The binder covered a mostly helical patch on holo-[acyl-carrier-protein] synthase from Bacillota, where aromatic and aliphatic side chains lie among charged ones, next to a short loop. All structures and binding outcomes here were computed, and none was measured.

Target sequence: MNIDLVGVGTDIIEIARVQKAAANKQNSRFINRVFTENEISFCTARRNPWPSFAARFSAKEAVFKALGTGLTNWQEVEILNGGDKPPVVVLSGTAEQIARSLGIGKILVSVSHDKERAVAFAVAVGKEI

Starting minibinder, 63 residues: DPDFSLETYYSWIETMFDLGNNDIAEPLLKKLKSIEKNSKSKKVRKDAKKIIKYYYKEMKKRQ

Modelled complex:
Amino acid sequence: MNIDLVGVGTDIIEIARVQKAAANKQNSRFINRVFTENEISFCTARRNPWPSFAARFSAKEAVFKALGTGLTNWQEVEILNGGDKPPVVVLSGTAEQIARSLGIGKILVSVSHDKERAVAFAVAVGKEI
Amino acid sequence: DPDFSLETYYSWIETMFDLGNNDIAEPLLKKLKSIEKNSKSKKVRKDAKKIIKYYYKEMKKRQ
Repeated sequence: MNIDLVGVGTDIIEIARVQKAAANKQNSRFINRVFTENEISFCTARRNPWPSFAARFSAKEAVFKALGTGLTNWQEVEILNGGDKPPVVVLSGTAEQIARSLGIGKILVSVSHDKERAVAFAVAVGKEI
Repeated sequence: DPDFSLETYYSWIETMFDLGNNDIAEPLLKKLKSIEKNSKSKKVRKDAKKIIKYYYKEMKKRQ
């Protein structure tokens, strides 16, 4: 079995930056601009939602880097809870089109955080021929 | 750049400023100014000008 790695990406962010952006009165739309309803519902169900939001933001950034795209709509990369397994990446819109054009079969992501920062690592895996 | 989208750039600019990522903003602004001056497409140059104006509007709003 041959595994074709098309791209990789990593990202790290301070949790406080995400929390501050969400609390900014003039930018109360930050959460709804970046995160899907599913992501918001999951994160806000946590006692402390901010590590989960930060992890998902860094995961989206890591996925964009793995695709090599630079810019696309934030919500076109959706990071879903995997339960006991790593999060699941769902692509839509332009992000999905780019992944198909690159021959990507799936994107794997792993996230972690400490008290101050969230980190994500993403791998774009090619389709098996 | 054939994948030039106003909505995508506006969203990215808003997000970067919300996060306080001013260090990232300068390279983007430099790239947009180059596109505005040098792109072969009149539409792309016009759109780059709109994005640059939006950048400064968002920057001023957050001071």

The binder's first helix made most of the initial contacts. Each candidate was built on the best design so far and compared with it, and edits were carried forward only where stated.

The first candidate carried Thr15→Val in helix 1. The threonine sat against target Phe30, Phe57 and Trp74 and hydrogen-bonded to Arg33 and Trp74. Predicted binding was reduced, and the complex could not be modelled reliably. Valine is about the same size but has no hydroxyl, which suggests that the hydrogen bonds mattered.

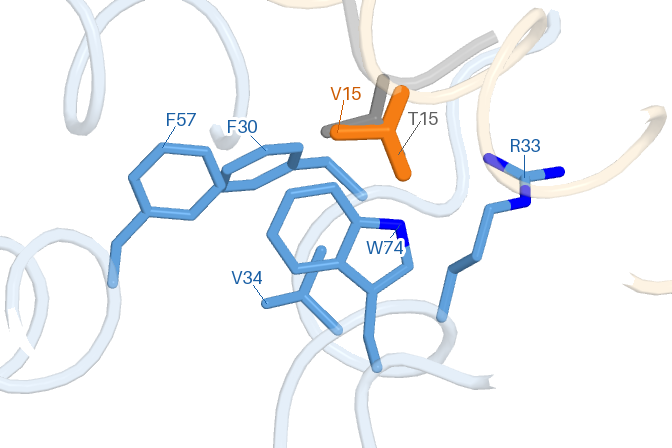
Thr15→Val near target Phe30, Arg33, Phe57 and Trp74, with the old side chain gray, the new one orange and target residues blue. Each close-up shows one of several predicted models, with close polar atoms joined by dashes; a bond that most other predictions lack is treated as absent in the text.

Asp18→Gly removed a helix 1 side chain that formed a salt bridge with target Arg33, hydrogen-bonded to Asn27 and touched Phe30. This candidate was expected to be a much weaker binder, and its placement was uncertain. Glycine offers no side-chain contacts and may also have loosened the helix.

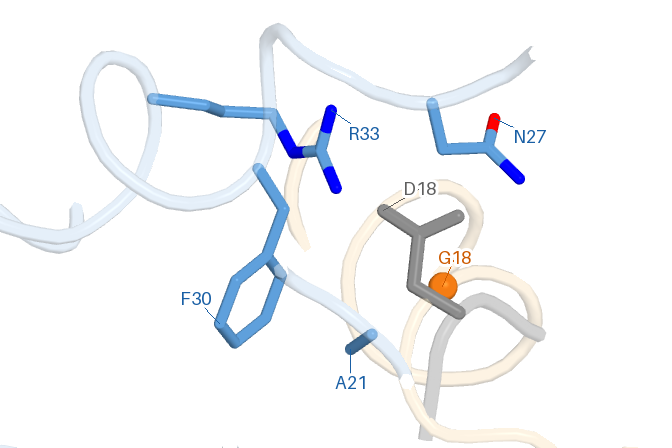
Asp18→Gly, overlaid on the earlier pose, with target Asn27, Phe30 and Arg33.

Glu14→Arg changed the other helix 1 residue paired with target Arg33. Predicted binding fell sharply, with no dependable pose. The likely cause was an attraction between opposite charges turning into repulsion.

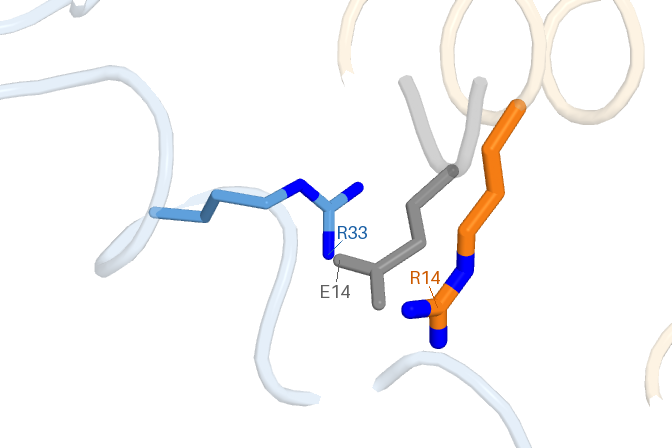
Glu14→Arg, overlaid on the earlier pose, beside target Arg33.

Next came Trp12→Leu, Thr15→Ala, Asn21→Tyr and Arg62→Gln together. In helix 1, Trp12 had rested on target Leu71 and Trp74, and Thr15 on the aromatic cluster. Asn21 in the following loop and Arg62 in helix 3 had hydrogen-bonded to target Arg17 and Asn27, respectively. Predicted binding was greatly reduced, and no clear arrangement emerged. Shrinking two interface side chains plausibly cost packing, though no single edit could be blamed.

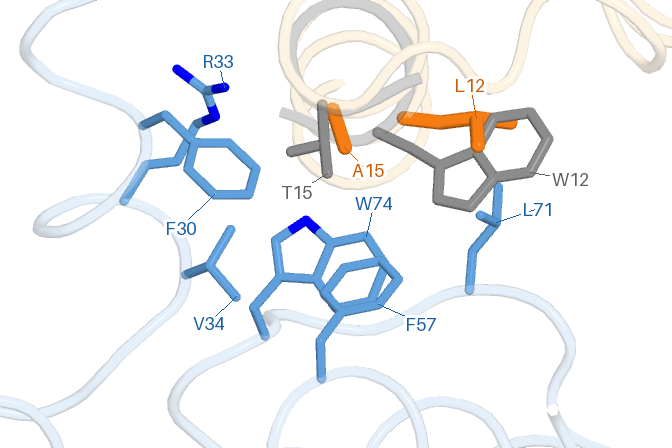
Trp12→Leu and Thr15→Ala, overlaid on the earlier pose, with target Phe30, Phe57, Leu71 and Trp74.

Glu14→Lys again replaced the glutamate bridged to target Arg33. The result was expected to be a far weaker binder and could not be placed with confidence. Lysine and arginine behaving alike pointed to their shared positive charge as the problem.

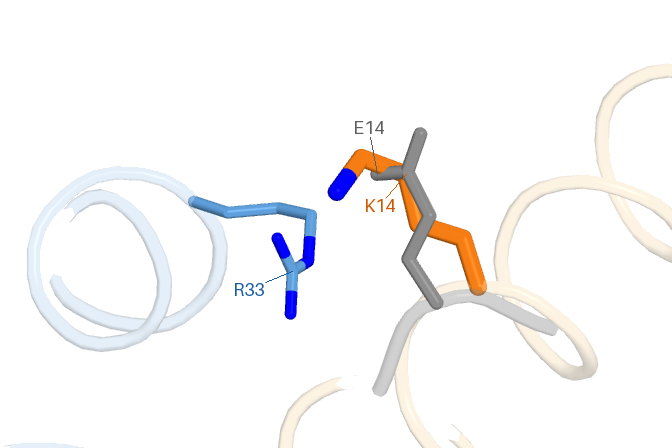
Glu14→Lys, overlaid on the earlier pose, beside target Arg33.

Ile24→Arg altered a helix 2 residue with no consistent target contact. Predicted binding was greatly improved, and this became the best design so far. The arginine formed salt bridges with target Asp11 and Glu61, hydrogen-bonded to the Ile12 backbone and lay against Ile13. Target Arg17 also gained hydrogen bonds to the backbone of binder Leu19 and Gly20, and a salt bridge to binder Asp23. Reaching the acidic pair apparently outweighed bringing another positive charge close to Arg17.

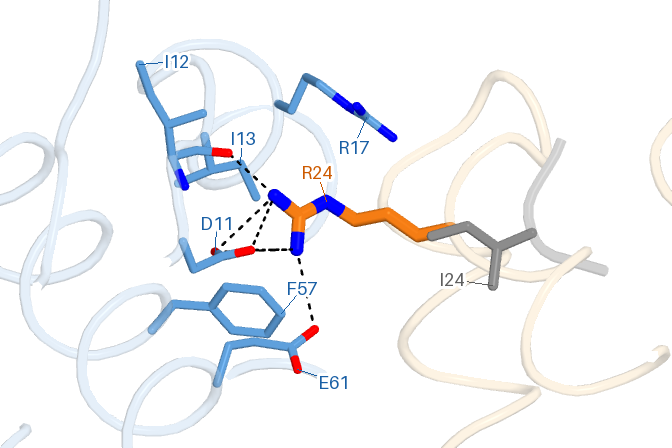
Ile24→Arg with target Asp11, Ile12, Ile13, Arg17 and Glu61.

The following candidate combined Glu14→Arg, Thr15→Met, Leu19→Ala and Arg24→Val. Leu19, in helix 1, had nestled among target Ile13, Arg17, Val18, Phe30 and Phe57, while the other three held target Arg33, the aromatic cluster and the acidic pair. Predicted binding dropped steeply, leaving no trustworthy pose. Glu14→Arg had already been harmful alone, and the other edits' shares could not be separated.

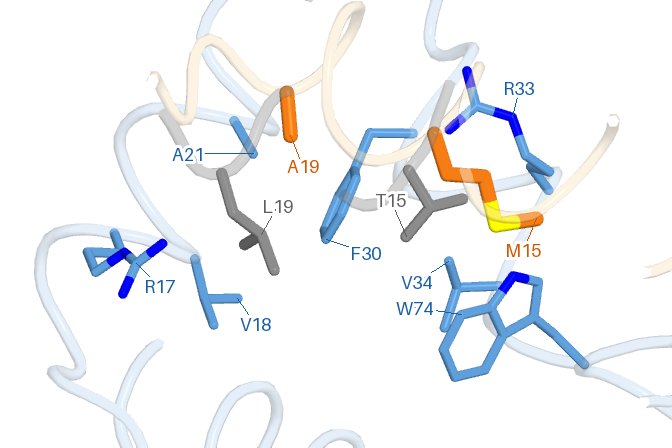
Thr15→Met and Leu19→Ala, overlaid on the earlier pose, with target Val18, Phe30, Arg33 and Trp74.

Arg24→Lys kept the positive charge on the residue that bridged target Asp11 and Glu61. Predicted binding was much reduced. Lysine only grazed Asp11, and binder Asp23 lost its salt bridge. Charge alone seemed insufficient, probably because arginine's longer reach and broad guanidinium group can serve several partners at once.

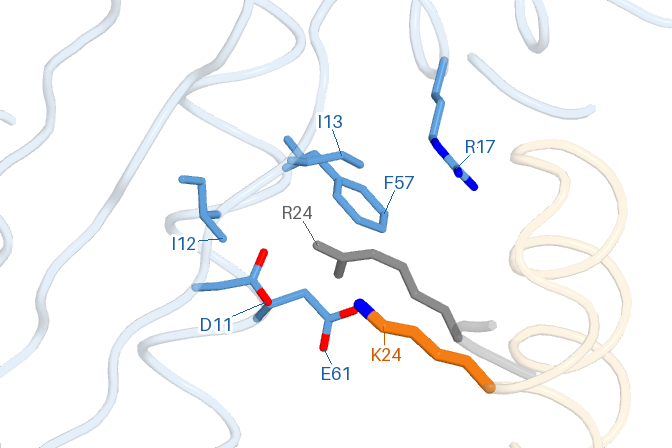
Arg24→Lys with target Asp11, Ile12 and Glu61.

Gly20→Trp added a side chain in the loop after helix 1, where the backbone hydrogen-bonded to target Arg17. A much weaker binder was expected. That bond survived, but binder Asp23 parted from target Arg17, and binder Arg24 from target Ile13. Glycine may allow a turn that a bulky residue strains.

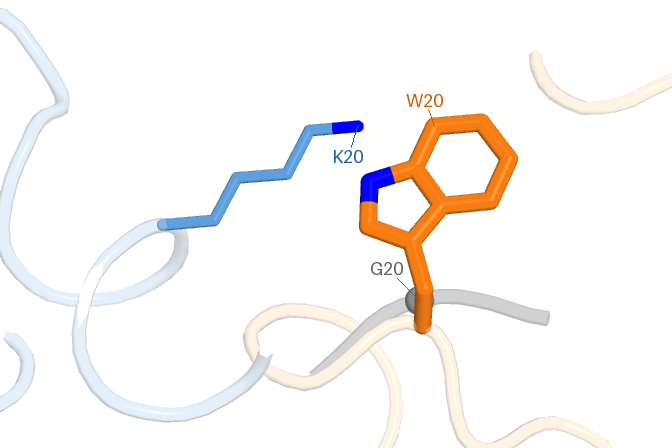
Gly20→Trp near target Lys20.

Glu14→Tyr, Asp18→Met, Asp23→Thr and Leu28→Met came as a set. The first two acids had paired with target Arg33; in helix 2, Asp23 had paired with target Arg17, and Leu28 had brushed target Leu71. Predicted binding was heavily reduced, and the docking was uncertain. Losing the acidic partners of both arginines was a plausible cause.

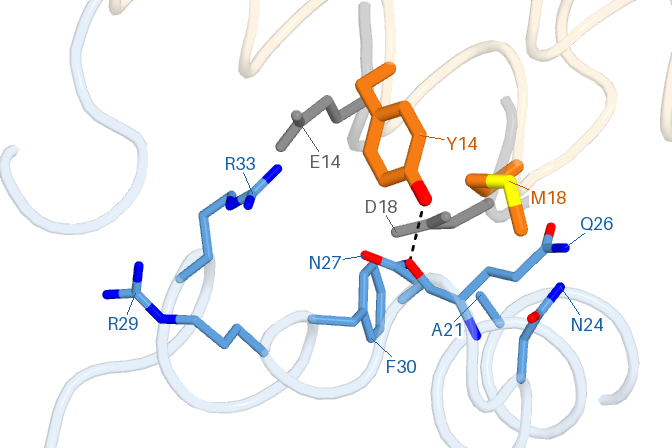
Asp18→Met and Glu14→Tyr with target Asn27, Arg29, Phe30 and Arg33.

Met16→Tyr replaced a helix 1 residue that leaned on target Trp74. This candidate was expected to be a much weaker binder. The tyrosine kept that contact and added a hydrogen bond to target Glu61, while binder Asp23 lost target Arg17 and binder Arg24 lost target Ile13. These shifts did not clearly explain so large a drop.

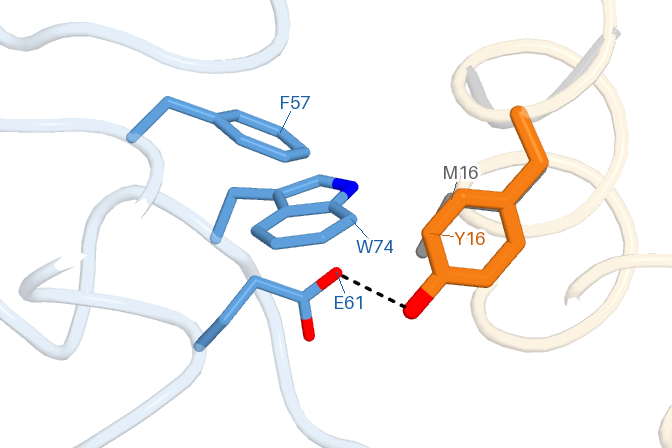
Met16→Tyr with target Phe57, Glu61 and Trp74.

Trp12→Phe changed a ring that by now touched target Glu61, Phe64, Leu71 and Trp74 and hydrogen-bonded to the Thr72 backbone. Predicted binding fell a long way. Phenylalanine kept the hydrophobic neighbours but lost Glu61 and the hydrogen bond, and binder Gly20, Asp23 and Arg24 lost polar contacts too. The larger indole and its NH probably helped seat the whole binder.

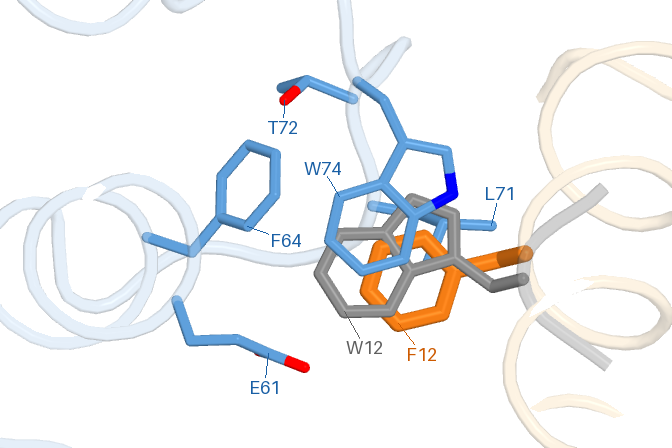
Trp12→Phe with target Glu61, Phe64, Leu71, Thr72 and Trp74.

Another candidate joined Asp3→Pro, Asp18→Leu, Leu19→Lys and Gly20→Lys. Asp3, in the N-terminal loop, had touched target Ile98; the others had engaged target Arg33, the hydrophobic patch around Phe30, and Arg17. Predicted binding was greatly reduced, with no settled pose. Burying a lysine and removing a salt bridge could both have contributed.

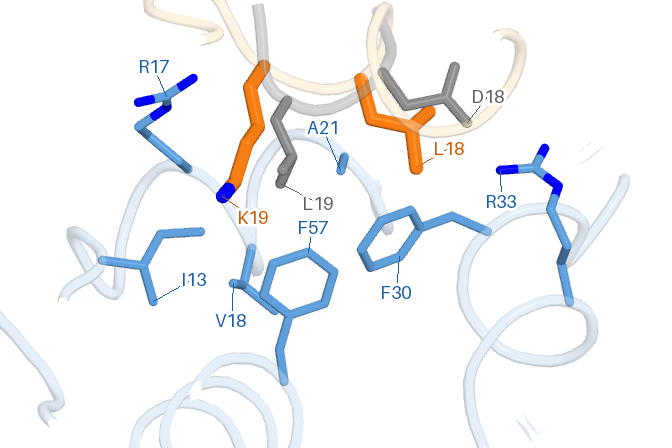
Leu19→Lys and Asp18→Leu, overlaid on the earlier pose, with target Ile13, Arg17, Phe30 and Arg33.

Asp3→Tyr changed only the loop residue beside target Ile98. Predicted binding was improved, and the edit was kept alongside Arg24. The tyrosine lay against both target Thr94 and Ile98, and its ring likely suited that partly nonpolar helical surface better than a carboxylate.

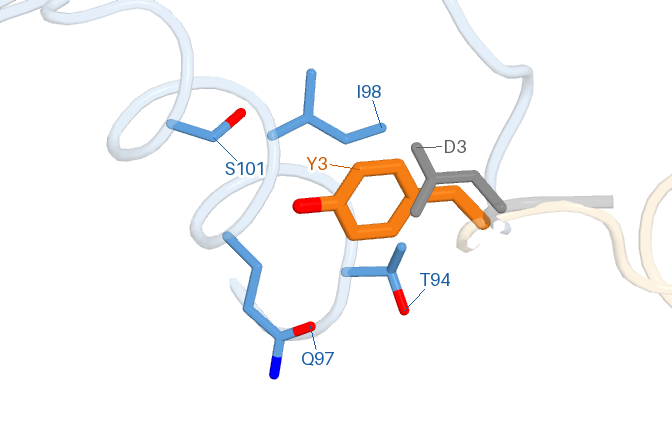
Asp3→Tyr with target Thr94, Gln97, Ile98 and Ser101.

Met16→Tyr, Asn21→Leu, Ile51→Ala and Met59→Lys were then applied together. Met16 had contacted target Trp74, Asn21 had scarcely reached target Arg17, and the two helix 3 residues had no lasting target contact. This candidate was expected to be a stronger binder, and all four edits were carried forward. Tyr16 hydrogen-bonded to target Glu61 while touching Trp74, Leu21 settled against target Arg17, and Ala51 and Lys59 stayed off the interface. Binder Ser11 and Glu14 also gained packing with target Arg33, and binder Leu28 with target Leu71. Since Met16→Tyr alone had hurt, its effect seemed to depend on context, or the other edits outweighed it. Binder Asp23 and Arg24 again lost their contacts with target Arg17 and Ile13, so those were apparently dispensable.

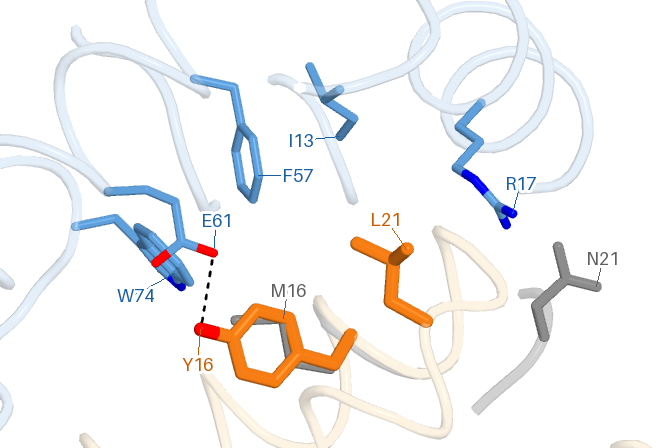
Met16→Tyr and Asn21→Leu with target Arg17, Glu61 and Trp74.

Leu19→Glu put an acid in place of the leucine surrounded by target Ile13, Arg17, Val18, Phe30 and Phe57. Predicted binding was sharply reduced. The glutamate touched only target Ala21 and Phe30, and binder Thr15 lost its contact with target Phe57 and its hydrogen bond to Trp74. The hydrophobic patch probably could not accommodate a charge, which shifted the helix.

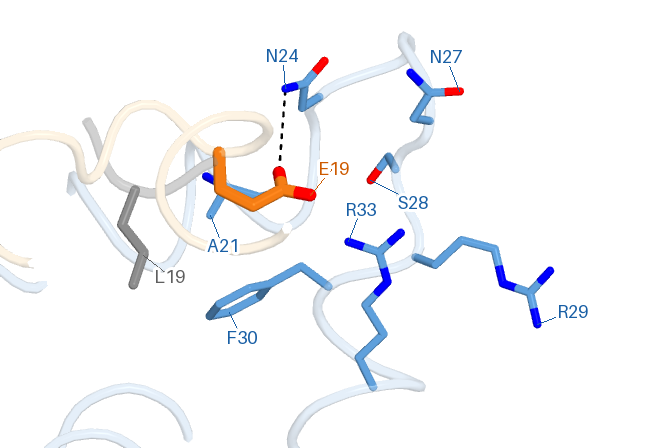
Leu19→Glu with target Ala21, Asn27, Phe30 and Arg33.

Thr15→Trp enlarged the residue that sat in the aromatic cluster and hydrogen-bonded to target Arg33 and Trp74. A far weaker binder was expected. The tryptophan lay against target Arg29, Phe30, Arg33 and Val34, without the threonine's hydrogen bonds, and binder Glu14 lost its salt bridge. Together with the valine result, this suggested a need for both small size and a hydroxyl.

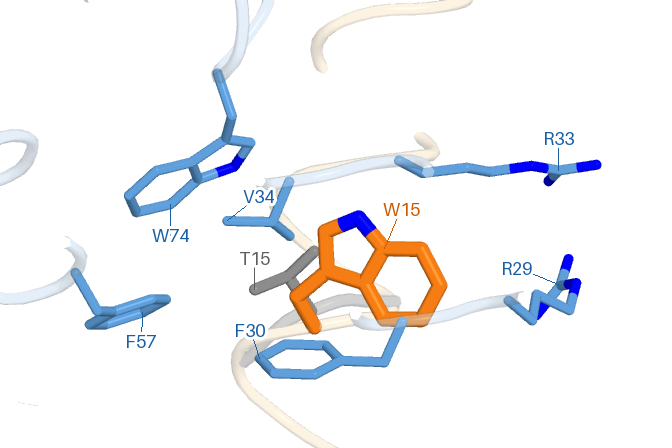
Thr15→Trp with target Arg29, Phe30, Arg33, Val34 and Trp74.

Tyr3→Phe, Asp18→Thr, Leu19→Gly and Arg24→Pro replaced residues that had contacted, in order, target Thr94 and Ile98, Arg33, the hydrophobic patch and the acidic pair. Predicted binding was much reduced, and the binder's position was unresolved. Besides removing contacts, the set put glycine and proline into helices, which may have destabilized them.

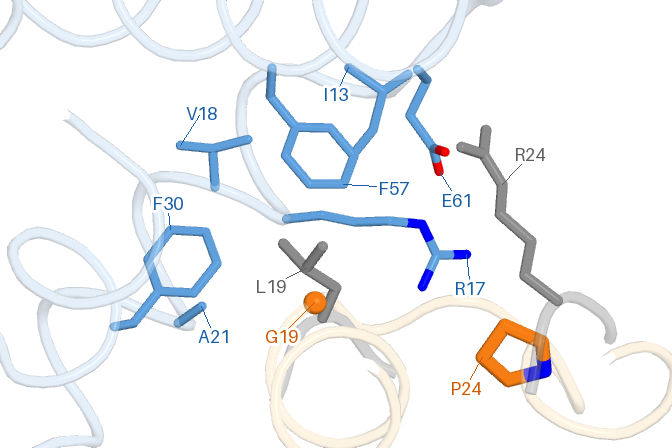
Leu19→Gly and Arg24→Pro, overlaid on the earlier pose, with target Ile13, Phe30, Phe57 and Glu61.

Tyr3→Glu, Trp12→Glu, Leu19→Phe and Arg24→Gln changed the residues facing target Ile98, the surface around Leu71, the hydrophobic patch and the acidic pair. This candidate was expected to be a much weaker binder and gave no reliable complex. Trading aromatic rings for acids and neutralizing position 24 were likely costs; the effect of phenylalanine at 19 alone remained unknown.

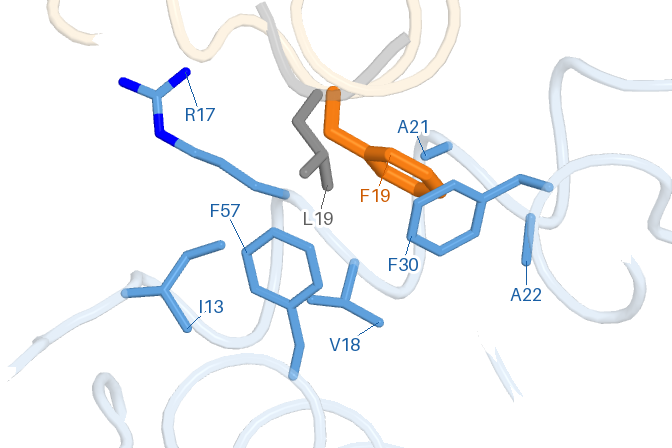
Leu19→Phe, overlaid on the earlier pose, with target Ile13, Val18, Phe30 and Phe57.

The best design overall carried Asp3→Tyr, Met16→Tyr, Asn21→Leu, Ile24→Arg, Ile51→Ala and Met59→Lys. It had a confidently modelled interface and was expected to be a much stronger binder than the start.

Final sequence: DPYFSLETYYSWIETYFDLGLNDRAEPLLKKLKSIEKNSKSKKVRKDAKKAIKYYYKEKKKRQ

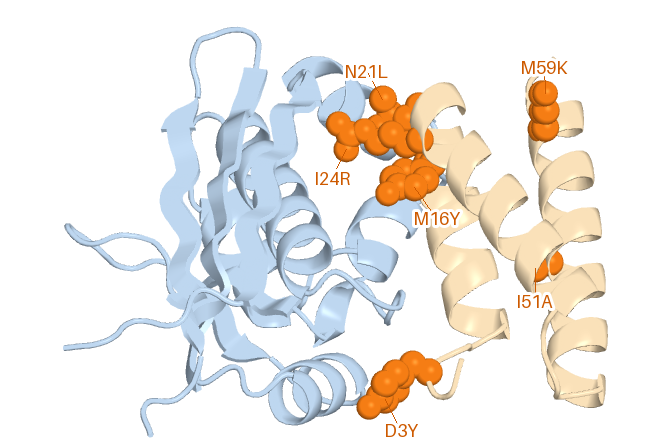
The final complex, with the target pale blue, the binder pale orange and side chains that differ from the start as orange spheres.

For this target, the predictions favored a first helix with tryptophan at 12, a small hydroxyl-bearing threonine at 15 and leucine at 19 against the hydrophobic surface, flanked by acids at 14 and 18 for target Arg33. They also favored arginine at 24 to reach target Asp11 and Glu61, glycine at 20 in the turn, and tyrosine at 3 against target Thr94 and Ile98. Tyrosine at 16 and leucine at 21 were favored only within a combined change. The predictions argued against positive charge at 14, glycine at 18, an acid at 19, tryptophan's bulk at 15 or 20, and even the conservative swaps Trp12→Phe, Thr15→Val and Arg24→Lys, each of which gave up specific polar contacts.